# Side-chain requirements for a nanobody against a DUF7508 domain

A surface that mixes charged and nonpolar groups sets a binder two competing tasks: it must shield hydrocarbon from water while leaving each charge either solvated or paired. The target here, a DUF7508 domain-containing protein from the TACK group, presents such a surface, with aspartates and arginines lying among methionines, aliphatic residues and aromatic rings.

The target sequence is: MLNRDNTWSDWLDFNEETISKIPQSAGVYMMHASMKILFIGGSENIKKSIQEKEKEPCISKATRVRYMQTGSYEQVSEDLIKDYQDRHEGNIPQCMSVG

The starting binder, a nanobody of 126 residues, is: QVQLVESGGGLVQAGGSLRLSCAASGRTDSIKTMGWFRQAQGKEREFVATIYWKYDITYYTNSVKGRFTISRDDATNTVYLQMNSLKPEDTAIYYCAAAVKGPLFLMDDESEYDYWGQGTQVTVSS

Here is the predicted structure of the unmutated complex.
Amino acid sequence: MLNRDNTWSDWLDFNEETISKIPQSAGVYMMHASMKILFIGGSENIKKSIQEKEKEPCISKATRVRYMQTGSYEQVSEDLIKDYQDRHEGNIPQCMSVG
Amino acid sequence: QVQLVESGGGLVQAGGSLRLSCAASGRTDSIKTMGWFRQAQGKEREFVATIYWKYDITYYTNSVKGRFTISRDDATNTVYLQMNSLKPEDTAIYYCAAAVKGPLFLMDDESEYDYWGQGTQVTVSS
Repeated sequence: MLNRDNTWSDWLDFNEETISKIPQSAGVYMMHASMKILFIGGSENIKKSIQEKEKEPCISKATRVRYMQTGSYEQVSEDLIKDYQDRHEGNIPQCMSVG
Repeated sequence: QVQLVESGGGLVQAGGSLRLSCAASGRTDSIKTMGWFRQAQGKEREFVATIYWKYDITYYTNSVKGRFTISRDDATNTVYLQMNSLKPEDTAIYYCAAAVKGPLFLMDDESEYDYWGQGTQVTVSS
């Protein structure tokens, strides 16, 4: 299931089956649980990045993941984090401050 | 502070096409995201498509993927919904919506949109 053209994937179950299908490409991704965004990331290889983040205790509690392929992942991820902060009184997503 | 006016609705036969327009006016420099929702008679309003202004990042509900295309014209502060291969189940009032904060993360949550248009009727006959 190829996600292209600066278009978000659907919110997908955050499990090994889903992650196996994520392309090894540049892009951005998000994880949430109970409609609360826990993490926003960007990488030149989103599959590998998501695999590493899945192991972190805070992020492992997420139930959904979505991604978008883009070469502009650094700028896009920074803007997504800023937009989150604009909606949440300046706070960053919960799992990003835990490190 | 932002006004949205939809146009382009009408009656069309199944398989046909329509292009909806939504012109934004007022403090349009504050708009980060625009999108379309629709409401069929007797049903709750549902998400159709959205576009993030800065990078033209889009997202579509599954029932319209491959048939509908959202686009924008920055010069005129207008967003479009090109609707192809229309089906009777696409019959609804289509509403334009705008958010002055960044990309919305929860696509079915109307409360994340700040401004709404009056709606335009689309009727698809069999």

All structures and outcomes are computed predictions, and no binding has been measured. Residues are numbered sequentially along each chain, not by an antibody convention.

The nanobody approaches mainly through its second and third complementarity-determining loops, CDR2 and CDR3. Each variant is made from and compared with the working design, meaning the best design so far, and its mutations are carried forward only if they improve the prediction.

## p.Tyr55Ile

Tyr55 in CDR2 rests against target Gln75, Val76 and Asp79 and hydrogen-bonds to the aspartate. The isoleucine variant is predicted to behave as a compromised binder. Ile55 retains only the Val76 contact, probably because it lacks both the reach of the ring and its hydroxyl.

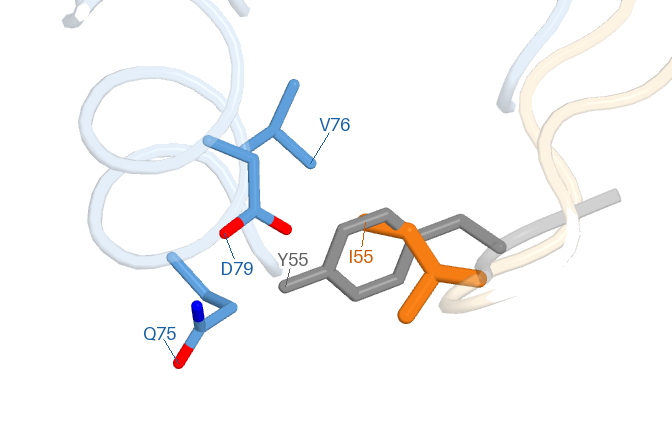
The p.Tyr55Ile site, with the old side chain in gray, the new one in orange and target Gln75, Val76 and Asp79 in blue. The close-ups each come from a single predicted structure, whose polar contacts are dashed; the description keeps to bonds found in a majority of the models.

## p.Tyr55Asn

Asparagine replaces the same tyrosine, which lies along the target helix from Gln75 to Asp79. Computed binding comes out far weaker than for the working design. No reliable complex emerges, suggesting that a short polar amide cannot stand in for the aromatic ring.

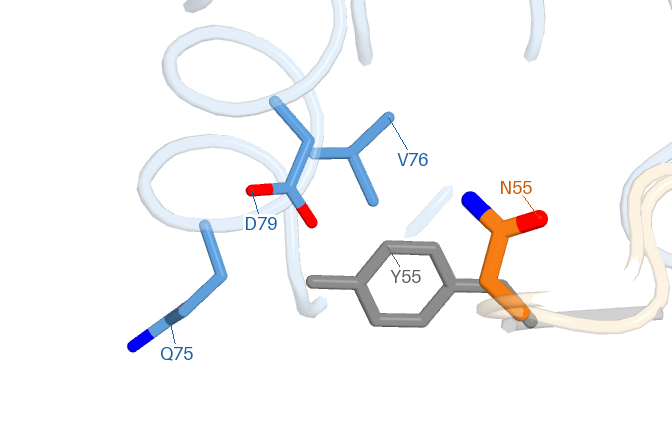
The p.Tyr55Asn variant laid onto the earlier pose, beside target Gln75, Val76 and Asp79.

## p.Gly102Glu

Gly102 in CDR3 forms a backbone hydrogen bond with target Arg87. Introducing glutamate seems to hurt predicted binding. Glu102 loses that bond and lies against target Asp83, where the two carboxylates may repel each other.

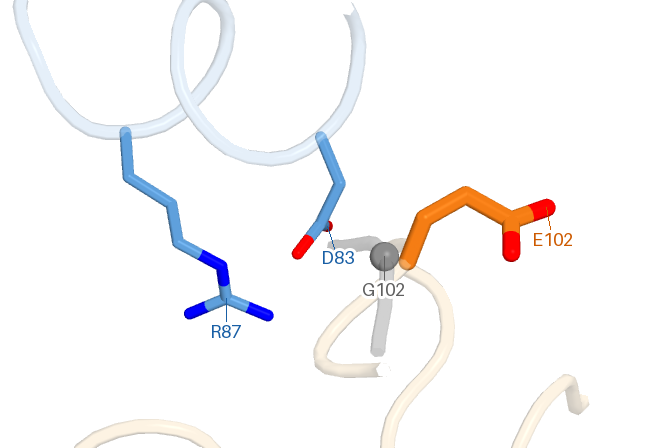
The p.Gly102Glu site with target Asp83 and Arg87.

## p.Lys101Arg

Lys101 in CDR3, which leans on target Arg87, becomes arginine. Against the working design, this variant likely ties on modelled binding. Arg101 only grazes target Asp83, so the original contact appears to contribute little.

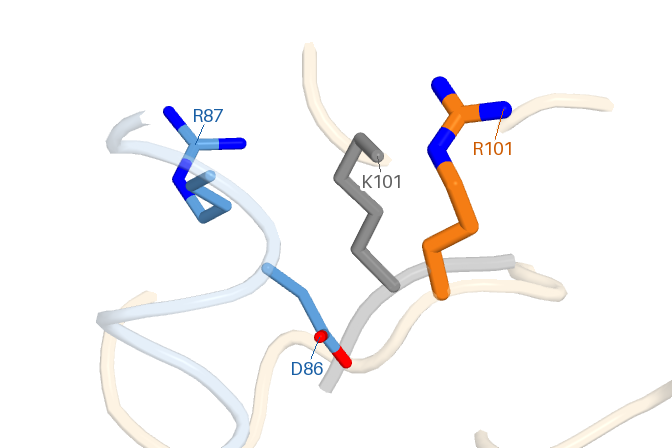
The p.Lys101Arg site with target Asp86 and Arg87.

## p.Leu106Ala

Leu106 in CDR3 touches target Met35 and is shortened to alanine. The predicted effect on binding is neutral. Ala106 has no lasting contact and binder Gly102 loses its hydrogen bond, but binder Ile57 reaches target Val76, and binder Leu104 engages target Trp8 and Asp79. These adjustments may offset a modest loss.

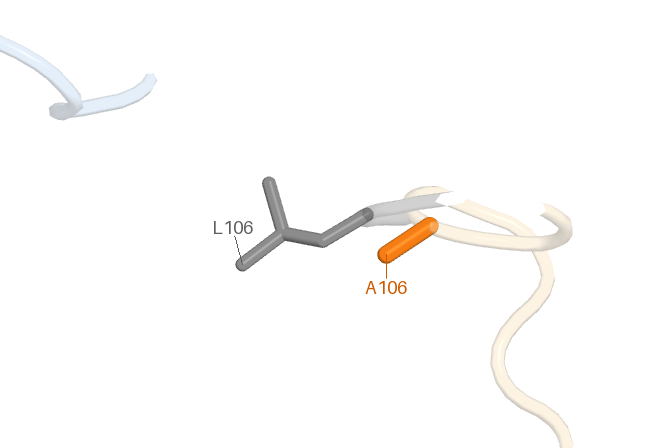
The p.Leu106Ala site, with the old binder laid onto the new pose.

## p.Lys101Gln

Glutamine removes the charge of binder Lys101, next to target Arg87. The variant is expected to behave as a binder equivalent to the working design. Gln101 forms a backbone hydrogen bond with Arg87 as binder Gly102 loses its own. A positive charge at position 101 therefore seems dispensable.

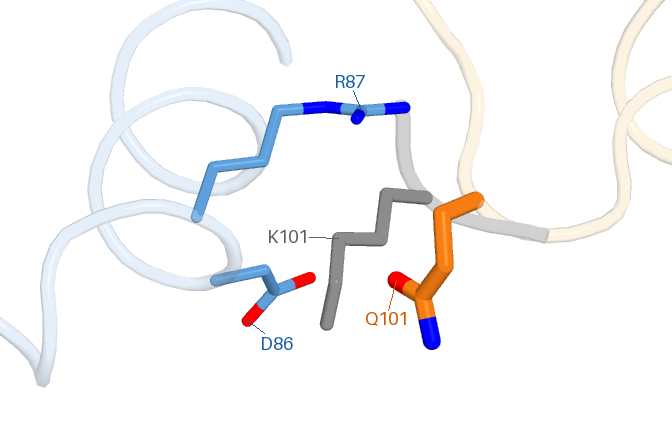
The p.Lys101Gln site with target Asp86 and Arg87.

## p.Met107Trp

Met107 in CDR3 makes only glancing contact with target Arg66. With tryptophan here, predicted binding comes out weaker than for the working design. The binder cannot be placed with confidence, so contacts offer no explanation, although the bulky indole may be hard to accommodate.

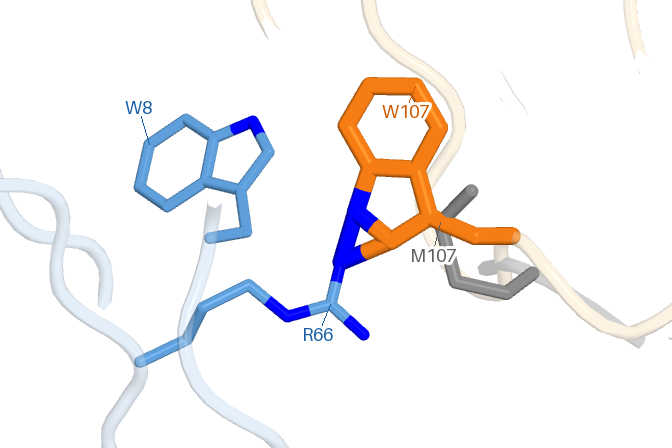
The p.Met107Trp site with target Trp8 and Arg66.

## p.Pro103Arg

Pro103 in CDR3 sits against target Leu80 and Asp83. Changing it to arginine seems not to matter for computed binding. Arg103 lies along target Arg87, bringing like charges together. New contacts may compensate, as binder Leu104 meets target Trp8 and Asp79, and binder Phe105 meets Asp83.

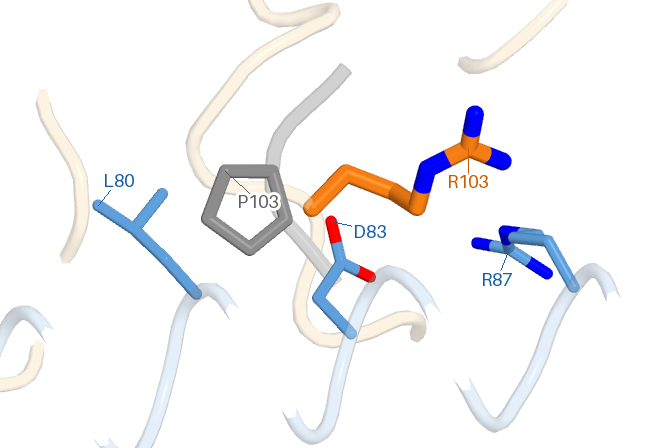
The p.Pro103Arg site with target Leu80, Asp83 and Arg87.

## p.Tyr55Ile, p.Leu104Val and p.Phe105Leu

Three binder side chains shrink together: Tyr55 on the target helix, Leu104 at the fringe of target Arg87, and Phe105 on target Met30 and Ile37. Against the working design, the combination likely loses heavily on predicted binding. No dependable pose is found. The penalty exceeds that of p.Tyr55Ile alone, which implicates the CDR3 mutations without distinguishing between them.

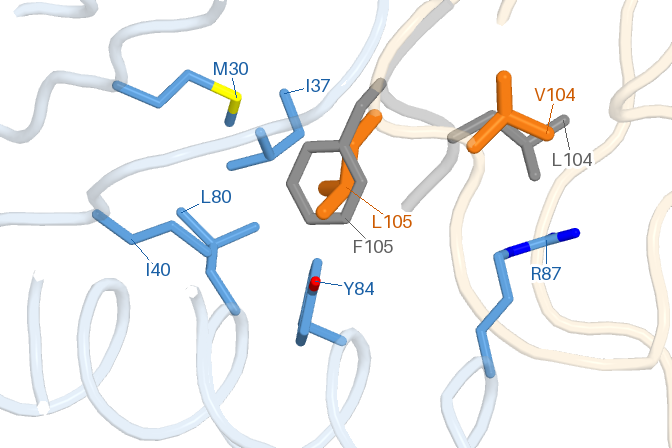
The p.Phe105Leu and p.Leu104Val sites with target Met30, Ile37, Ile40, Leu80, Tyr84 and Arg87.

## p.Tyr59Gly

Tyr59 in CDR2 lies against target Trp8 and hydrogen-bonds to target Asp10. The computed effect of glycine is unfavorable for binding. Gly59 merely brushes target Thr7, and new CDR3 contacts with target Asp83 and Arg87 apparently fail to make up for the lost ring and hydroxyl.

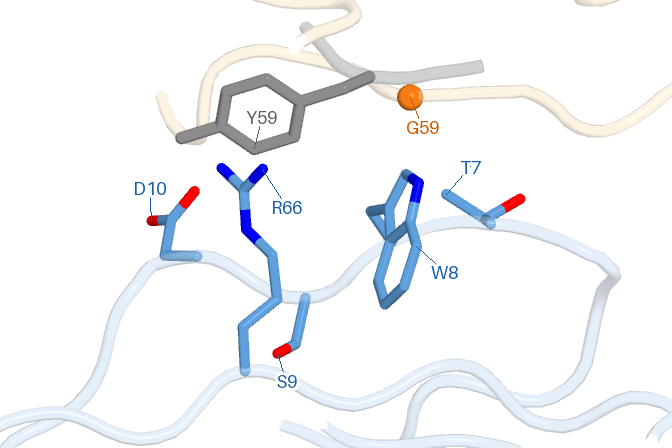
The p.Tyr59Gly site with target Thr7, Trp8, Ser9, Asp10 and Arg66.

## p.Pro103Gly

Glycine removes the ring with which binder Pro103 meets target Leu80 and Asp83. The variant is predicted to bind on a par with the working design. Gly103 only skims target Asp83 and Arg87, while binder Ile57 and Tyr59 gain contacts with target Val76 and Arg66, respectively. Neither the rigidity nor the packing of proline seems essential.

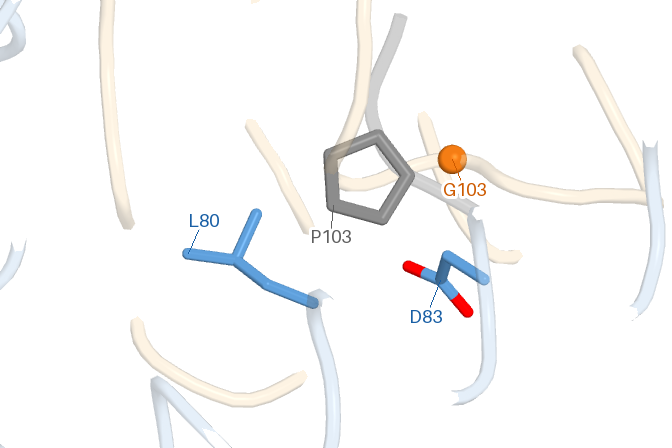
The p.Pro103Gly site with target Leu80 and Asp83.

## p.Asp56His

Asp56 in CDR2 scarcely reaches target Asn6. With histidine, modelled binding comes out about equal to that of the working design. His56 is just as peripheral, which probably explains the tolerance, although binder Phe105 picks up target Leu80.

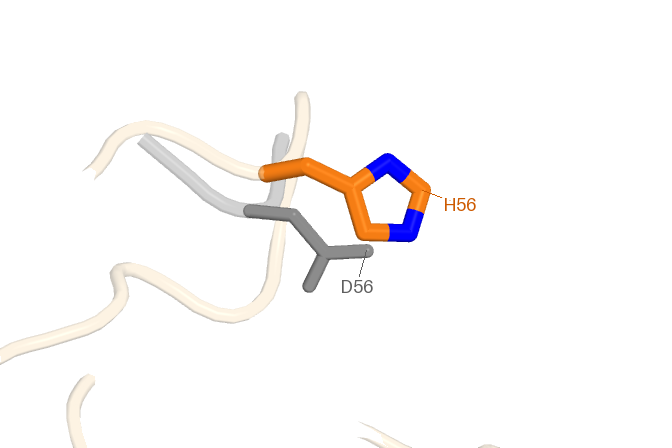
The p.Asp56His site on the binder.

## p.Leu106Lys

Lysine introduces a charge where binder Leu106 touches target Met35. The mutation seems to make no difference to predicted binding. Lys106 finds no stable partner and may simply stay solvated, while binder Leu104 and Phe105 gain contacts with target Asp79 and Asp83, respectively.

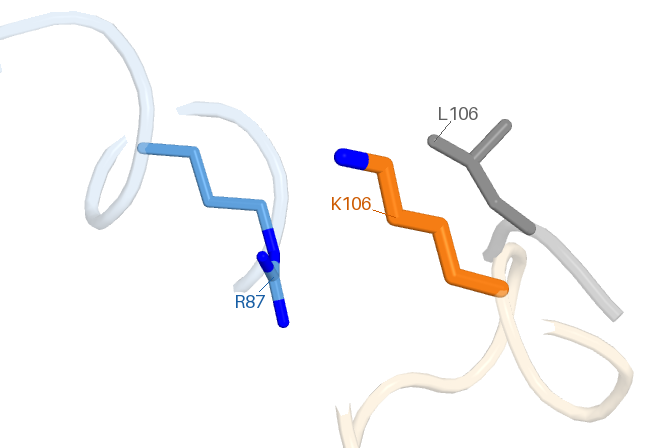
The p.Leu106Lys site with target Arg87, the old binder laid onto the new pose.

## p.Pro103Arg, p.Leu104Asp and p.Phe105Gln

A nonpolar stretch of CDR3 becomes polar. Beforehand, Pro103 contacts target Leu80 and Asp83, Leu104 grazes target Arg87, and Phe105 covers target Met30 and Ile37. The variant likely loses to the working design on computed binding, and by a wide margin. It adopts no credible pose. Because p.Pro103Arg alone is tolerated, the probable cause is lost hydrophobic character at position 104, 105 or both.

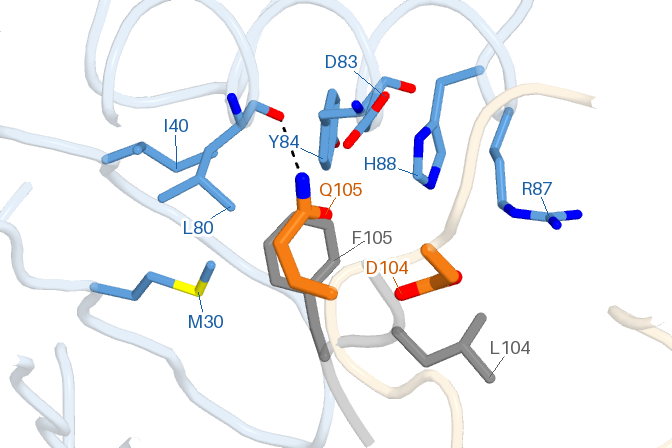
The p.Phe105Gln and p.Leu104Asp sites amid target residues including Met30, Ile40, Leu80, Asp83 and Tyr84.

## p.Tyr59Trp

Tryptophan enlarges binder Tyr59, the partner of target Trp8 and Asp10. The predicted effect on binding is unfavorable. Trp59 still rests on Trp8 but makes no hydrogen bond to Asp10. Glycine loses this bond too, which suggests that the hydroxyl matters and aromatic packing alone is insufficient.

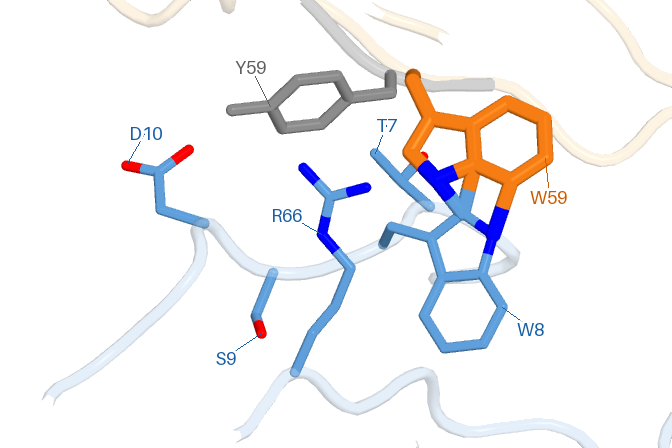
The p.Tyr59Trp site with target Thr7, Trp8, Ser9, Asp10 and Arg66.

## p.Tyr55Glu, p.Lys101Arg and p.Glu112Asp

These mutations alter binder Tyr55, bonded to target Asp79, and two CDR3 partners of target Arg87: Lys101, which rests against it, and Glu112, which forms a salt bridge. The variant is modelled as a severely compromised binder, with no well-defined placement. Glu55 plausibly repels Asp79, and the shorter Asp112 may struggle to reach Arg87, but neither effect is isolated. The starting sequence remains the working design.

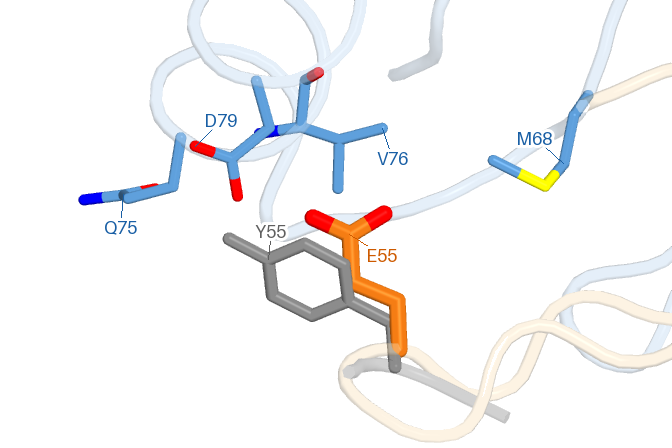
The p.Tyr55Glu site, with the variant laid onto the earlier pose, beside target Met68, Gln75, Val76 and Asp79.

## p.Tyr52Trp

Tyr52 in CDR2 hydrogen-bonds to target Asp83. With tryptophan, predicted binding comes out stronger than for the working design, and the mutation is carried forward. Trp52 gives up the bond but spreads over target Val76, Asp79 and Leu80, while binder Ile57 also reaches Val76. Covering this largely nonpolar face of the helix appears to be worth more than the polar contact.

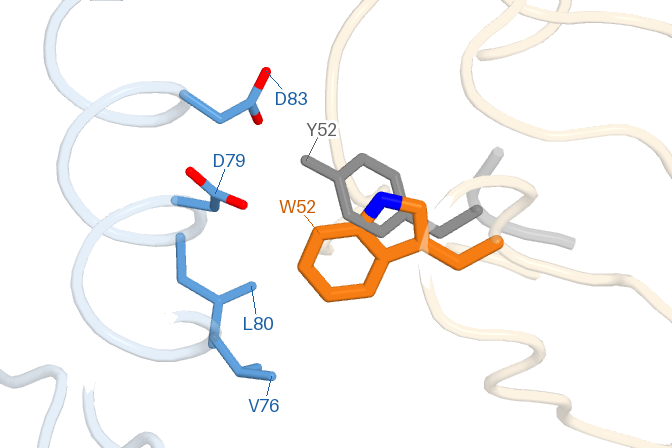
The p.Tyr52Trp site with target Val76, Asp79, Leu80 and Asp83.

## p.Leu106Phe

In the working design that now carries Trp52, phenylalanine replaces Leu106, the neighbor of target Met35. The variant likely wins on modelled binding by a large margin, and the mutation is kept. Phe106 retains Met35 and adds target Trp11, His32 and Ile37. Elsewhere, binder Tyr60, Lys101 and Phe105 gain contacts with target Thr7, Arg87 and Leu80, respectively. Leucine probably exploits little of this patch, which would explain why alanine and lysine carry no evident cost while a broad, flat ring gains so much.

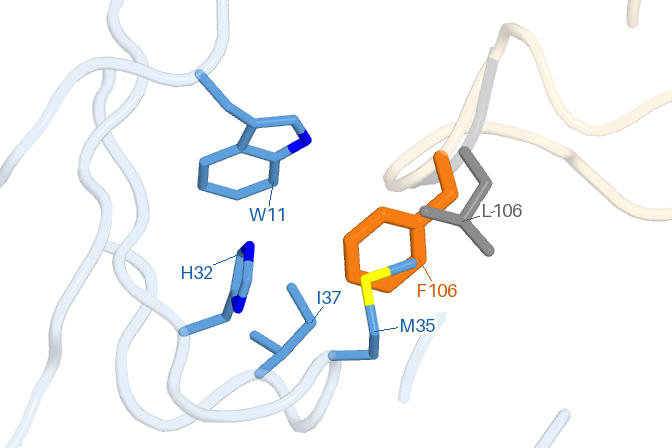
The p.Leu106Phe site with target Trp11, His32, Met35 and Ile37.

## p.Trp53Leu, p.Val100Pro and p.Pro103Arg

Trp53 in CDR2 and Val100 in CDR3 have no persistent target contact, and binder Pro103 now only brushes target Arg87. The computed effect of mutating them together is favorable for binding, and all three mutations are retained.

Leu53 and Pro100 likewise have no steady partner on the target. Arg103 sits near the like charge of Arg87, yet it forms a backbone hydrogen bond with target Asp83, as do binder Gly102 and Leu104. Binder Lys101 trades its bond to Arg87 for contact with target Asp86, and hydrogen bonds from binder Tyr55 to target Gln75 and from binder Tyr59 to target Arg66 disappear. CDR3 may settle into a better shape against the helix, but no single mutation can take the credit.

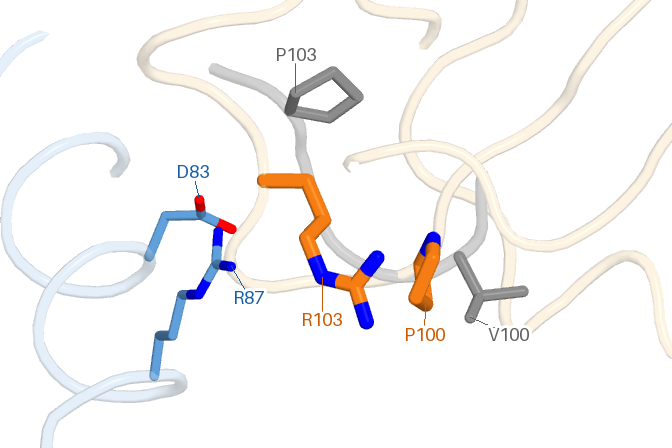
The p.Pro103Arg and p.Val100Pro sites with target Asp83 and Arg87.

## The resulting design and the preferences of the target

The best design overall carries p.Tyr52Trp, p.Trp53Leu, p.Val100Pro, p.Pro103Arg and p.Leu106Phe. Its interface is confidently modelled, and it is predicted to bind far better than the starting nanobody.

Its sequence is: QVQLVESGGGLVQAGGSLRLSCAASGRTDSIKTMGWFRQAQGKEREFVATIWLKYDITYYTNSVKGRFTISRDDATNTVYLQMNSLKPEDTAIYYCAAAPKGRLFFMDDESEYDYWGQGTQVTVSS

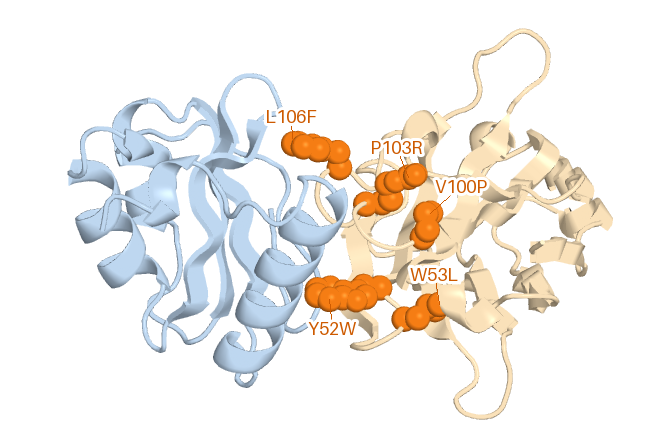
The whole final complex, with the target in pale blue, the binder in pale orange and the mutated side chains as orange spheres.

The predictions favor aromatic side chains on two nonpolar areas of the target. On the helix bearing target Val76 and Leu80, binder Trp52 supplies a broad ring, and binder Tyr55 combines packing with a hydrogen bond to target Asp79. On the area around target Met30, Met35 and Ile37, the cover comes from binder Phe105 and Phe106, although Phe105 is never varied alone. Ring size is not the whole story, since binder position 59 favors tyrosine over tryptophan, apparently for its bond to target Asp10.

Polar contacts surround this core in the final model. Binder Thr58 pairs its backbone with that of target Asn6 and Trp8, and binder residues 102 to 104 make backbone hydrogen bonds with target Asp83. Binder Lys32, Lys54 and Lys65 form salt bridges with target Asp83, Asp79 and Asp10, respectively, while binder Glu112 pairs with target Arg87. The individual worth of these contacts is untested.

Binder positions 56, 101 and 103 tolerate the single mutations tried, but position 106 shows that a tolerant site can still hold room for improvement. The predictions argue against replacing Tyr55 or Tyr59, placing glutamate at 102 or tryptophan at 107, and making the Leu104 and Phe105 pair smaller or polar. They favor a binder that keeps its hydrogen-bonding tyrosines and extends aromatic contact over the target's remaining nonpolar surface.